The starting design was a 69-residue minibinder modelled against a BppU N-terminal domain-containing protein, of which the sequence shown may be a single domain.

Target sequence: MDEVQLTKGDSLNFIFEIEETKQDLESCFFTCVKNKGDTNYAFIKSLNNGIKKVKTTGNSVIYSVRVAPEDTKNLDGTEYFAELKIKIDNDVFTPFQIILKFIDSIYKGVV

Starting binder sequence: NNLMPYEEFKKIKEKVKYLKEEGKFDELEKVLEEVKKESTIAYNQLLEVLKGKRISVAEDFDEIEKELQ

In silico complex, binder last:
């Protein structure tokens, strides 16, 4: 499983591209948990809540995912599991699964 | 291990698809190895793309453009 390192309270922005479609997503979630199998999420992103369509190009649709400072600044662990799950045309995919490895921020104030 | 910027990833994705279609597997292998040195995430995404996966992930657009607004 791939690893992404992030300082707690930093932003993380990424995109995903869906090729060979003109259809919008039916749903999608970027979900983070401390332990696999947890039902209490550290944070969750969804359409219009951190995930938005940003571009249609050629025969592709591009969405952005934003993990905001408030999602991570108060987390108490260092290794978390995150995944992107999407539904389009009645099919469900998990195109992205990672370990989020957090580093404590030196600056502790409000930004 | 970082996500690759989208514009860079898009160009490489088109290149590896082309090399596969043309049967230029030696060149394909070299491109994949160079990507792996930069980003294991991008490398793994390209392997799935070459298997026919239509969904891929990359770093967001240029943050400098956002800051200039």

Every statement about binding below derives from a prediction of the interface, so structures and outcomes alike were computed, not measured.

The binder laid a short strand alongside a strand of the target. Binder Arg54, Ser56 and Ala58 formed backbone hydrogen bonds with target Glu19, Glu17 and Ile15, respectively. Between them, binder Ile55 rested against target Ile18, Ile86, Phe93 and Pro95, while binder Val57 joined Leu3 against target Phe14 and Phe96. In the flanking loops, binder Lys53 met target Pro95, and binder Asp60 lay along target Asn13, Phe14 and Ile15.

From the binder's first helix, Tyr6 covered target Ile15, Glu17 and Ile62. Binder Lys13 formed salt bridges with target Glu17 and Glu19, and binder Lys17 also paired with the latter. Ile41 and Asn44, in the binder's third helix, contacted target Asp2.

## Variant 1: A58L

Introduced into the binder's strand, A58L was a large setback for predicted binding. Leucine kept alanine's backbone hydrogen bond and packing with target Ile15, but other contacts shifted. Binder Tyr6 left target Glu17, binder Phe61 reached target Ile15, and the hydrogen bond to target Asp2 passed from binder Asn44 to Thr40. The larger side chain may have disturbed how the binder was seated. The starting design remained the parent sequence, the best so far and the basis for the next variant.

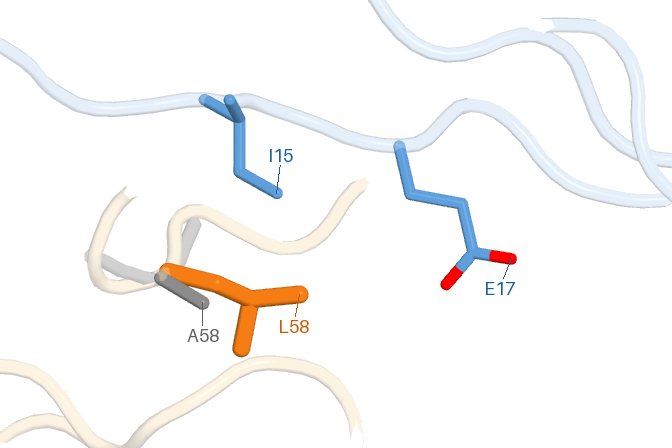
A58L beside target Ile15 and Glu17, with the old side chain in gray, the new one in orange and target residues in blue. Dashes in these pictures mark polar contacts in a single prediction; the description keeps to bonds found in a majority of the models.

## Variant 2: K17R

K17R, when placed in the parent sequence, shifted predicted binding favorably. Both residues formed a salt bridge from the first helix to target Glu19, but arginine's longer reach and broad guanidinium group may suit that carboxylate better. Elsewhere, binder Thr40 gained a hydrogen bond to target Asp2 and binder Ile41 reached target Phe96, while binder Lys13 and Asp60 lost packing with target Glu19 and Asn13, respectively. K17R was carried forward.

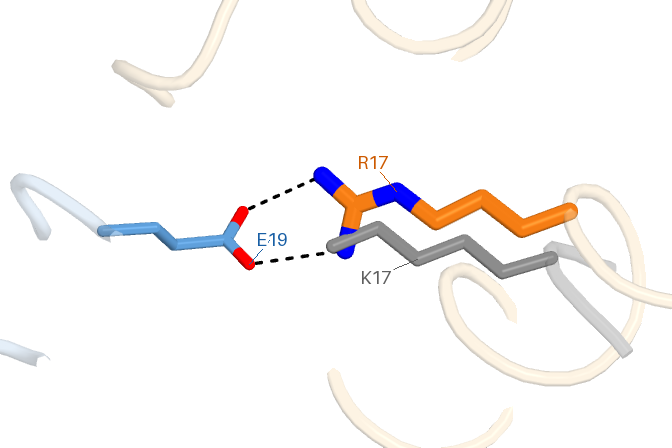
K17R shown with target Glu19.

## Variant 3: E21K, S56F and I64L

The variant combining E21K, S56F and I64L was predicted to bind more strongly than the parent sequence. In the binder's strand, Phe56 kept the backbone hydrogen bond to target Glu17 and added packing against target Glu19. Position 21 in the first helix had no lasting target contact before or after, and Leu64 in the fourth helix only grazed target Ile15. No substitution could be credited individually, and all three were carried forward.

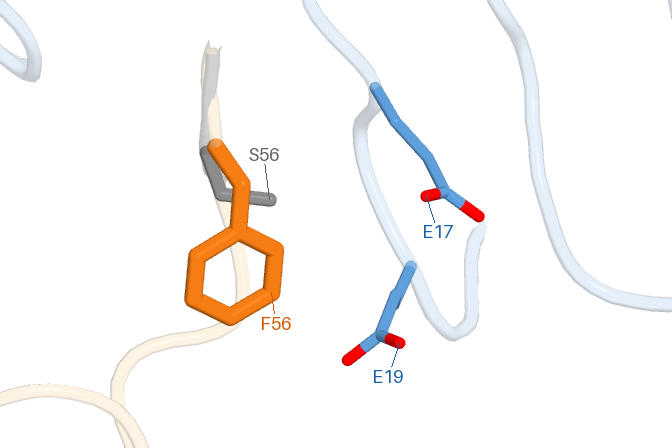
S56F shown with target Glu17 and Glu19.

## Variant 4: V57F

For V57F, the computed effect on binding was unfavorable. Valine at this strand position had contacted target Phe14, Phe16 and Phe96; phenylalanine exchanged Phe14 for target Ile98. Binder Asp60 gained contacts, but binder Ile55 lost target Ile86 and Phe93, and binder Ile41 lost target Phe96. The ring was probably too bulky to fit without loosening nearby packing, and Val57 was retained.

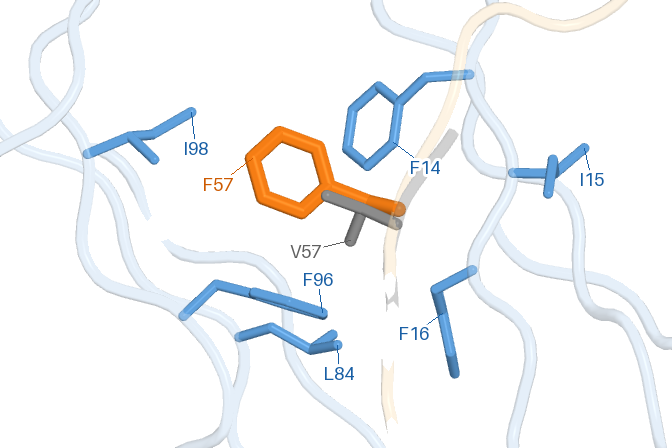
V57F among target Phe14, Phe16, Phe96 and Ile98.

## Variant 5: K53F

In the loop before the binder's strand, K53F was a setback for modelled binding. Lysine had lain against target Pro95 and hydrogen-bonded to its backbone, whereas phenylalanine made no persistent contact. A flexible chain with a polar tip appeared to suit this spot better than a rigid ring. The parent sequence was kept.

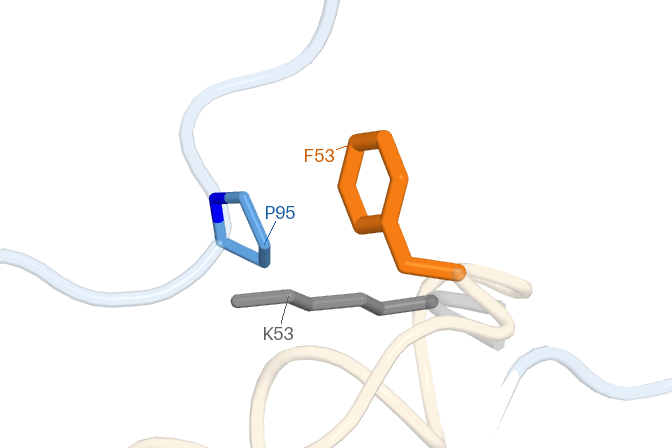
K53F shown with target Pro95.

## Variant 6: Y6S, I55A and F61M

Y6S, I55A and F61M, placed together in the parent sequence, shifted predicted binding sharply for the worse. Binder Tyr6 had covered target Ile15, Glu17 and Ile62, but serine merely brushed Ile15. Binder Ala55 kept target Pro95 and lost Ile18, Ile86 and Phe93. In the loop after the binder's strand, Met61 lost phenylalanine's contacts with target Lys55 and Ile62. A salt bridge from binder Arg54 to target Glu20 also disappeared. Reduced hydrophobic packing was the likely cause, although the cost could not be divided among the substitutions. None was kept.

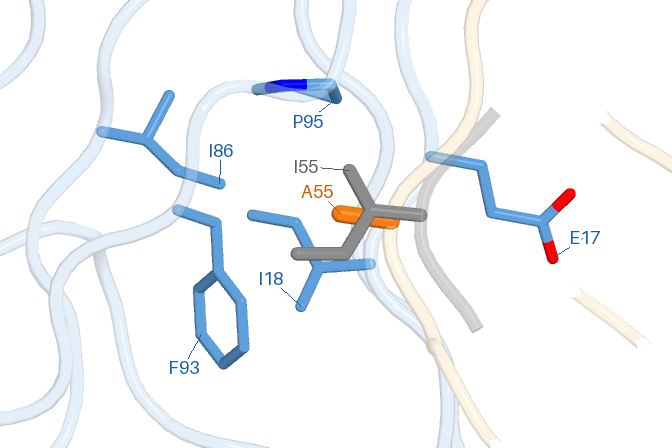
I55A among target Ile18, Ile86, Phe93 and Pro95.

## Variant 7: L64E

The L64E variant was expected to bind about as strongly as the parent sequence. Leucine in the fourth helix had only skimmed target Ile15, and glutamate found no stable partner. The salt bridge from binder Arg54 to target Glu20 was lost again, here without evident cost, suggesting that neither contact contributed much. Leu64 stayed.

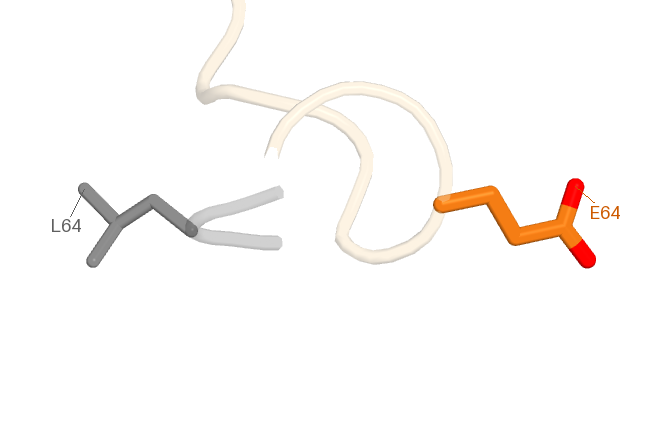
L64E with the old binder laid onto the new pose and no target residue near enough to be drawn.

## Variant 8: N2I

For N2I, the predicted effect on binding was essentially null. Asparagine in the binder's N-terminal loop had hydrogen-bonded to the backbone of target Glu3, and isoleucine did not engage the target. A bond so near a chain end may be too transient to matter. The substitution was not adopted.

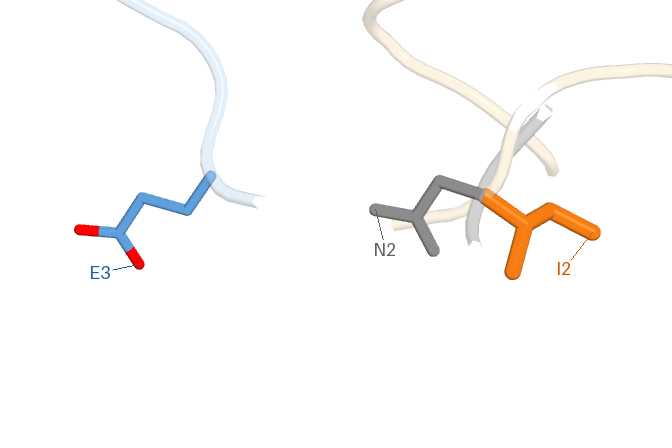
N2I shown with target Glu3.

## Variant 9: F56T

Introduced into the binder's strand, F56T improved predicted binding. Threonine preserved the backbone hydrogen bond with target Glu17 and gave up the ring's packing against target Glu19, so the contacts alone did not explain the gain. Threonine is β-branched and favors an extended backbone, which may have steadied the strand pairing. F56T was carried forward.

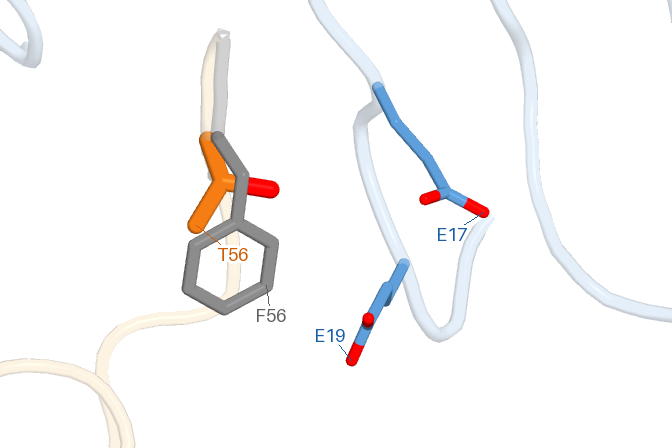
F56T shown with target Glu17 and Glu19.

## Variant 10: I55K

I55K, when placed in the parent sequence, caused a large unfavorable shift in computed binding. Isoleucine had extended from the binder's strand into the nonpolar patch of target Ile18, Ile86, Phe93 and Pro95. The variant could not be positioned reliably on the target, leaving its contacts unknown. Burying a charge in that patch would plausibly be costly. Ile55 was retained.

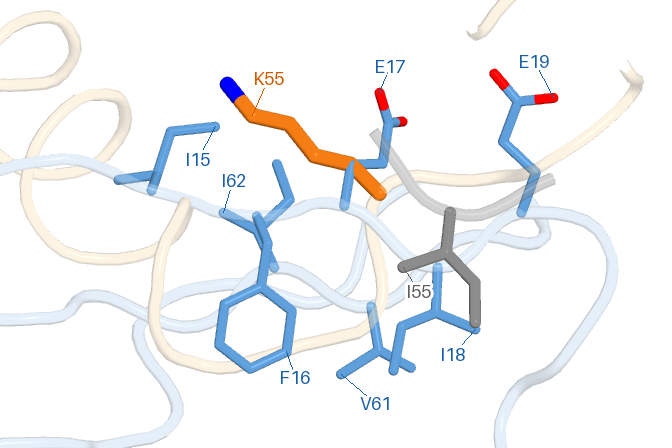
I55K with the variant laid onto the earlier design's pose, near target Phe16, Glu17, Ile18 and Glu19.

## Variant 11: Y6K

The Y6K variant was predicted to bind less strongly than the parent sequence. Lysine in the first helix still touched target Ile15, but lost tyrosine's packing with target Glu17 and Ile62 and its hydrogen bond to Glu17. New hydrogen bonds from binder Arg54 and Asp60 to the target backbone did not compensate. A narrow chain probably could not cover the surface as the ring had, and Tyr6 was kept.

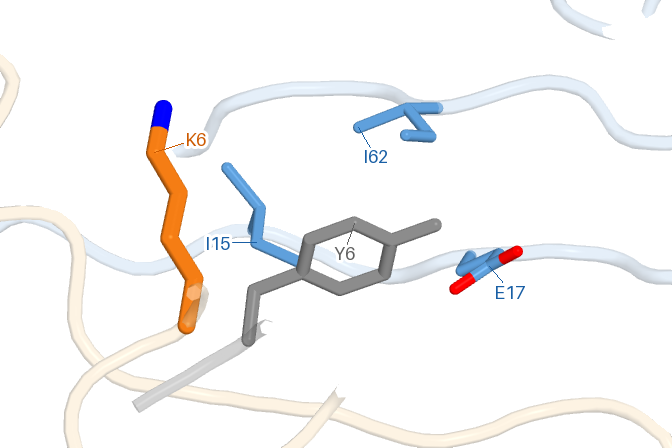
Y6K shown with target Ile15, Glu17 and Ile62.

## Variant 12: R17F

For R17F, the modelled effect on binding was unfavorable. The salt bridge from this first-helix position to target Glu19 disappeared, and phenylalanine established nothing in its place. Together with K17R, this suggested that the site rewards a positive charge able to reach the carboxylate. Arg17 remained.

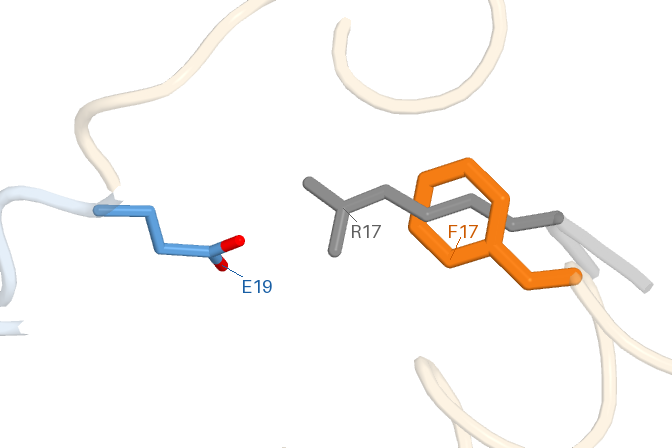
R17F shown with target Glu19.

## Variant 13: V57T

Within the binder's strand, V57T was a setback for predicted binding. Threonine, similar to valine in shape, kept the contacts with target Phe14, Phe16 and Phe96, and binder Asp60 additionally reached target Phe14. The penalty therefore seemed chemical: a hydroxyl among aromatic rings gives up water without gaining a good hydrogen-bond partner. The substitution was discarded.

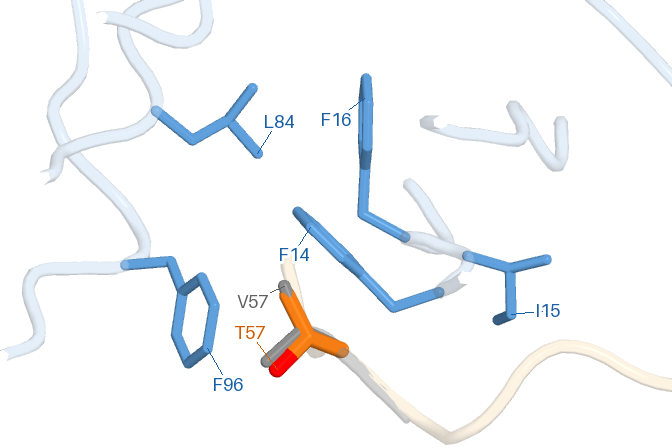
V57T among target Phe14, Phe16, Leu84 and Phe96.

## Variant 14: Y6F

Y6F, when placed in the parent sequence, left predicted binding about where it was. Phenylalanine retained the packing against target Ile15, Glu17 and Ile62 but lacked the hydrogen bond to Glu17. Binder Lys10 gained a salt bridge to that glutamate, and binder Phe61 replaced Ala58 in packing against target Ile15. Compared with Y6K, this implied that the ring mattered more than the hydroxyl, although the new salt bridge may have offset a loss. Tyr6 stayed.

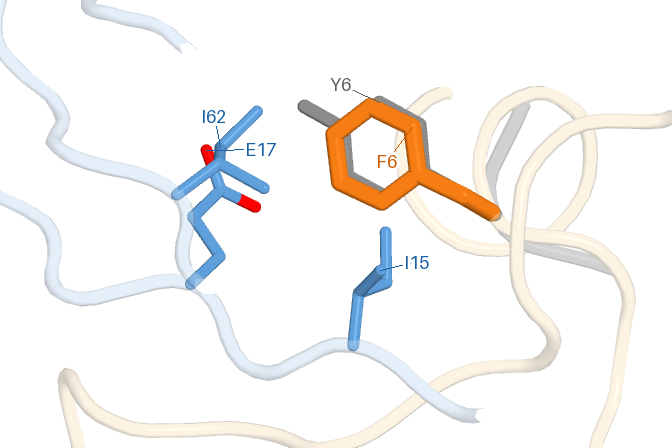
Y6F shown with target Ile15, Glu17 and Ile62.

## Variant 15: N1Q

The N1Q variant was computed to bind about as strongly as the parent sequence. Asparagine at the binder's N-terminus had made glancing contact with target Val4, and glutamine brushed target Glu3 and Val4 just as lightly. This conservative exchange at the rim apparently changed little, and it was not carried forward.

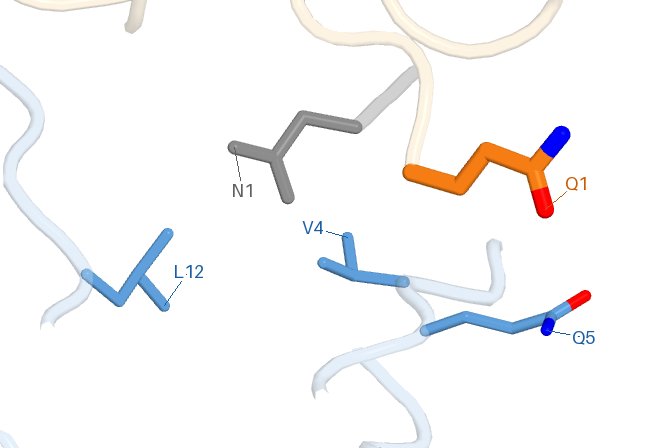
N1Q shown with target Val4, Gln5 and Leu12.

## Variant 16: I41R

For I41R, the predicted effect on binding was strongly unfavorable. Isoleucine in the third helix had rested against target Asp2. Arginine kept that contact, added a salt bridge to it and reached target Phe96, while binder Asn44 lost its hydrogen bond to target Asp2. These contacts did not readily explain so large a decline, though a long, charged side chain may fit poorly beside the target's aromatic surface. Ile41 was retained.

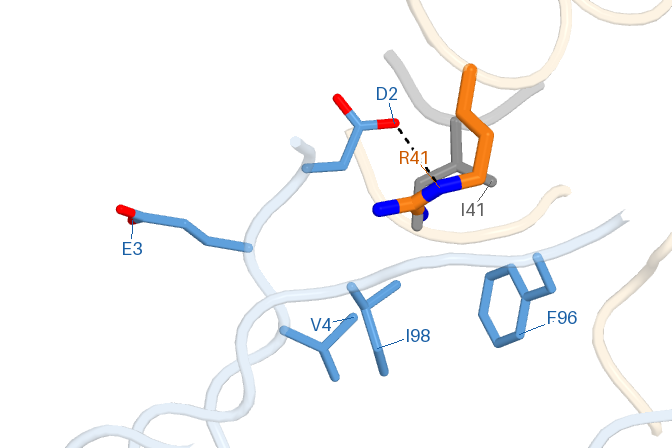
I41R near target Asp2, Val4, Phe96 and Ile98.

## Variant 17: N2Y, I55N and V57W

Introduced together, N2Y, I55N and V57W were a major setback for modelled binding. Binder position 2 stayed clear of the target in both models. In the binder's strand, Asn55 kept target Ile18 and Pro95 and gained Phe16, but lost Ile86 and Phe93. Binder Trp57 added target Ile98 to valine's contacts. Although binder Asp60 gained contacts, binder Leu3 came away from target Phe14 and Phe96, and binder Ala58 lost packing with target Ile15. Polarity at 55 and bulk at 57 were both plausible causes, but they could not be separated. None of the substitutions was kept.

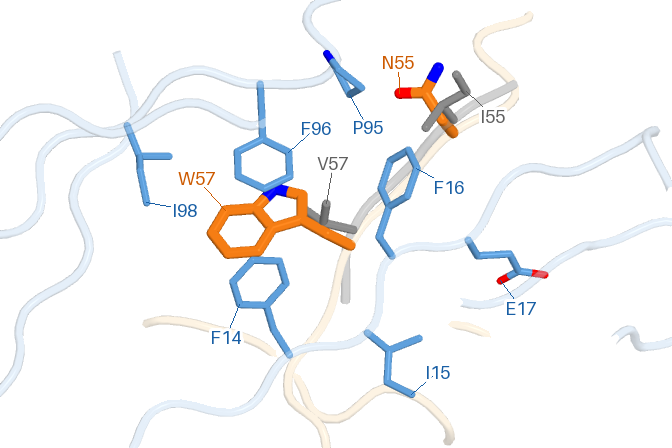
V57W and I55N among target Phe14, Phe16, Pro95, Phe96 and Ile98.

## Variant 18: I41N

I41N, when placed in the parent sequence, shifted predicted binding unfavorably. Asparagine stayed against target Asp2 and added a hydrogen bond to it. Meanwhile, binder Val57 lost target Phe16 and binder Asp60 gained target Phe14. As with arginine, a new polar interaction accompanied a poorer result, suggesting that this helix position prefers a nonpolar side chain despite its acidic neighbor. The parent sequence was unchanged.

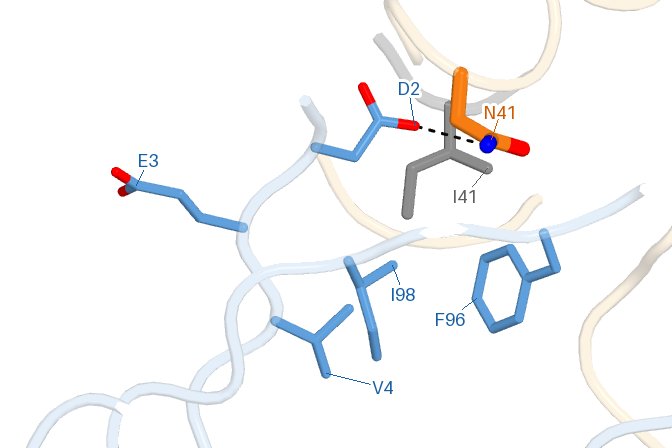
I41N near target Asp2, Val4, Phe96 and Ile98.

## Variant 19: T40K

The T40K variant was predicted to bind about as strongly as the parent sequence. At this third-helix position, both threonine and lysine made only marginal contact with target Asp2. The added charge formed no salt bridge and probably remained in solvent. T40K was not adopted.

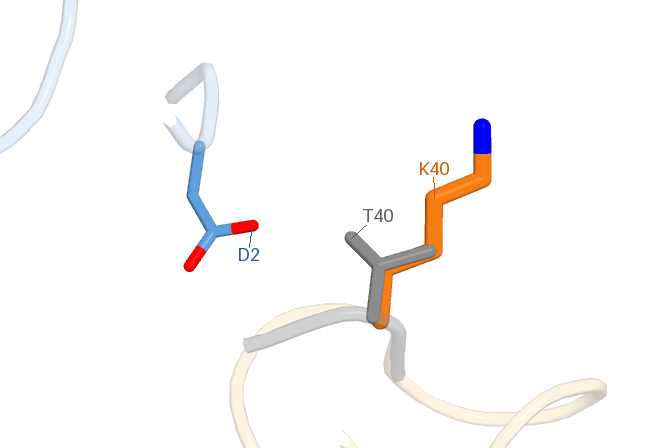
T40K shown with target Asp2.

## The resulting design

The best design overall was variant 9, which differed from the start by K17R, E21K, S56T and I64L. Its predicted binding was far better than that of the starting design, and its interface was modelled with confidence.

Final binder sequence: NNLMPYEEFKKIKEKVRYLKKEGKFDELEKVLEEVKKESTIAYNQLLEVLKGKRITVAEDFDELEKELQ

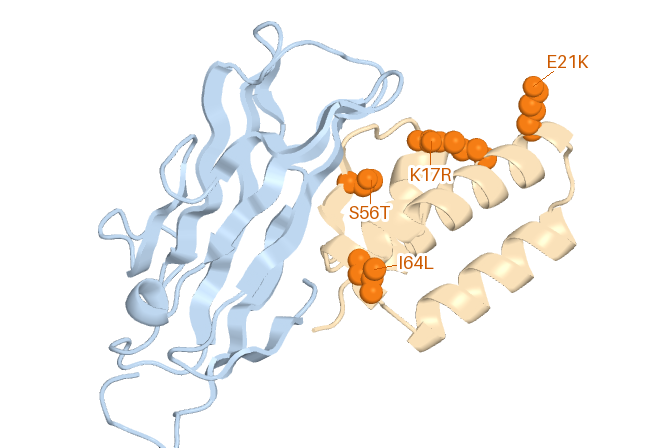
The whole final complex, with the target in pale blue, the binder in pale orange and side chains that differ from the start as orange spheres.

## What the predictions favored

The predictions favored a binder strand paired through its backbone with target Ile15, Glu17 and Glu19, carrying side chains matched in size and polarity to the surface. Binder Ile55 suited the patch of target Ile18, Ile86, Phe93 and Pro95. Compact, nonpolar binder Val57 suited target Phe14, Phe16 and Phe96 better than either a ring or a hydroxyl. Threonine was preferred to phenylalanine at binder position 56, and small alanine to leucine at 58.

Around that strand, the models favored a binder with an aromatic ring at position 6 over target Ile15 and Ile62, arginine at 17 facing target Glu19, nonpolar isoleucine at 41 and lysine at 53 beside target Pro95. Binder Leu3, Lys13, Asn44 and Arg54 also contacted the target but were never varied. Single substitutions at peripheral binder positions 1, 2, 40 and 64 made little difference, and the contribution of Lys21 was never isolated.

The changes to avoid in the binder, on these predictions, were charge at 55 and probably small or polar residues there, extra bulk at 57 or 58, polarity at 41 or 57, loss of the ring at 6, and phenylalanine in place of the basic residues at 17 and 53.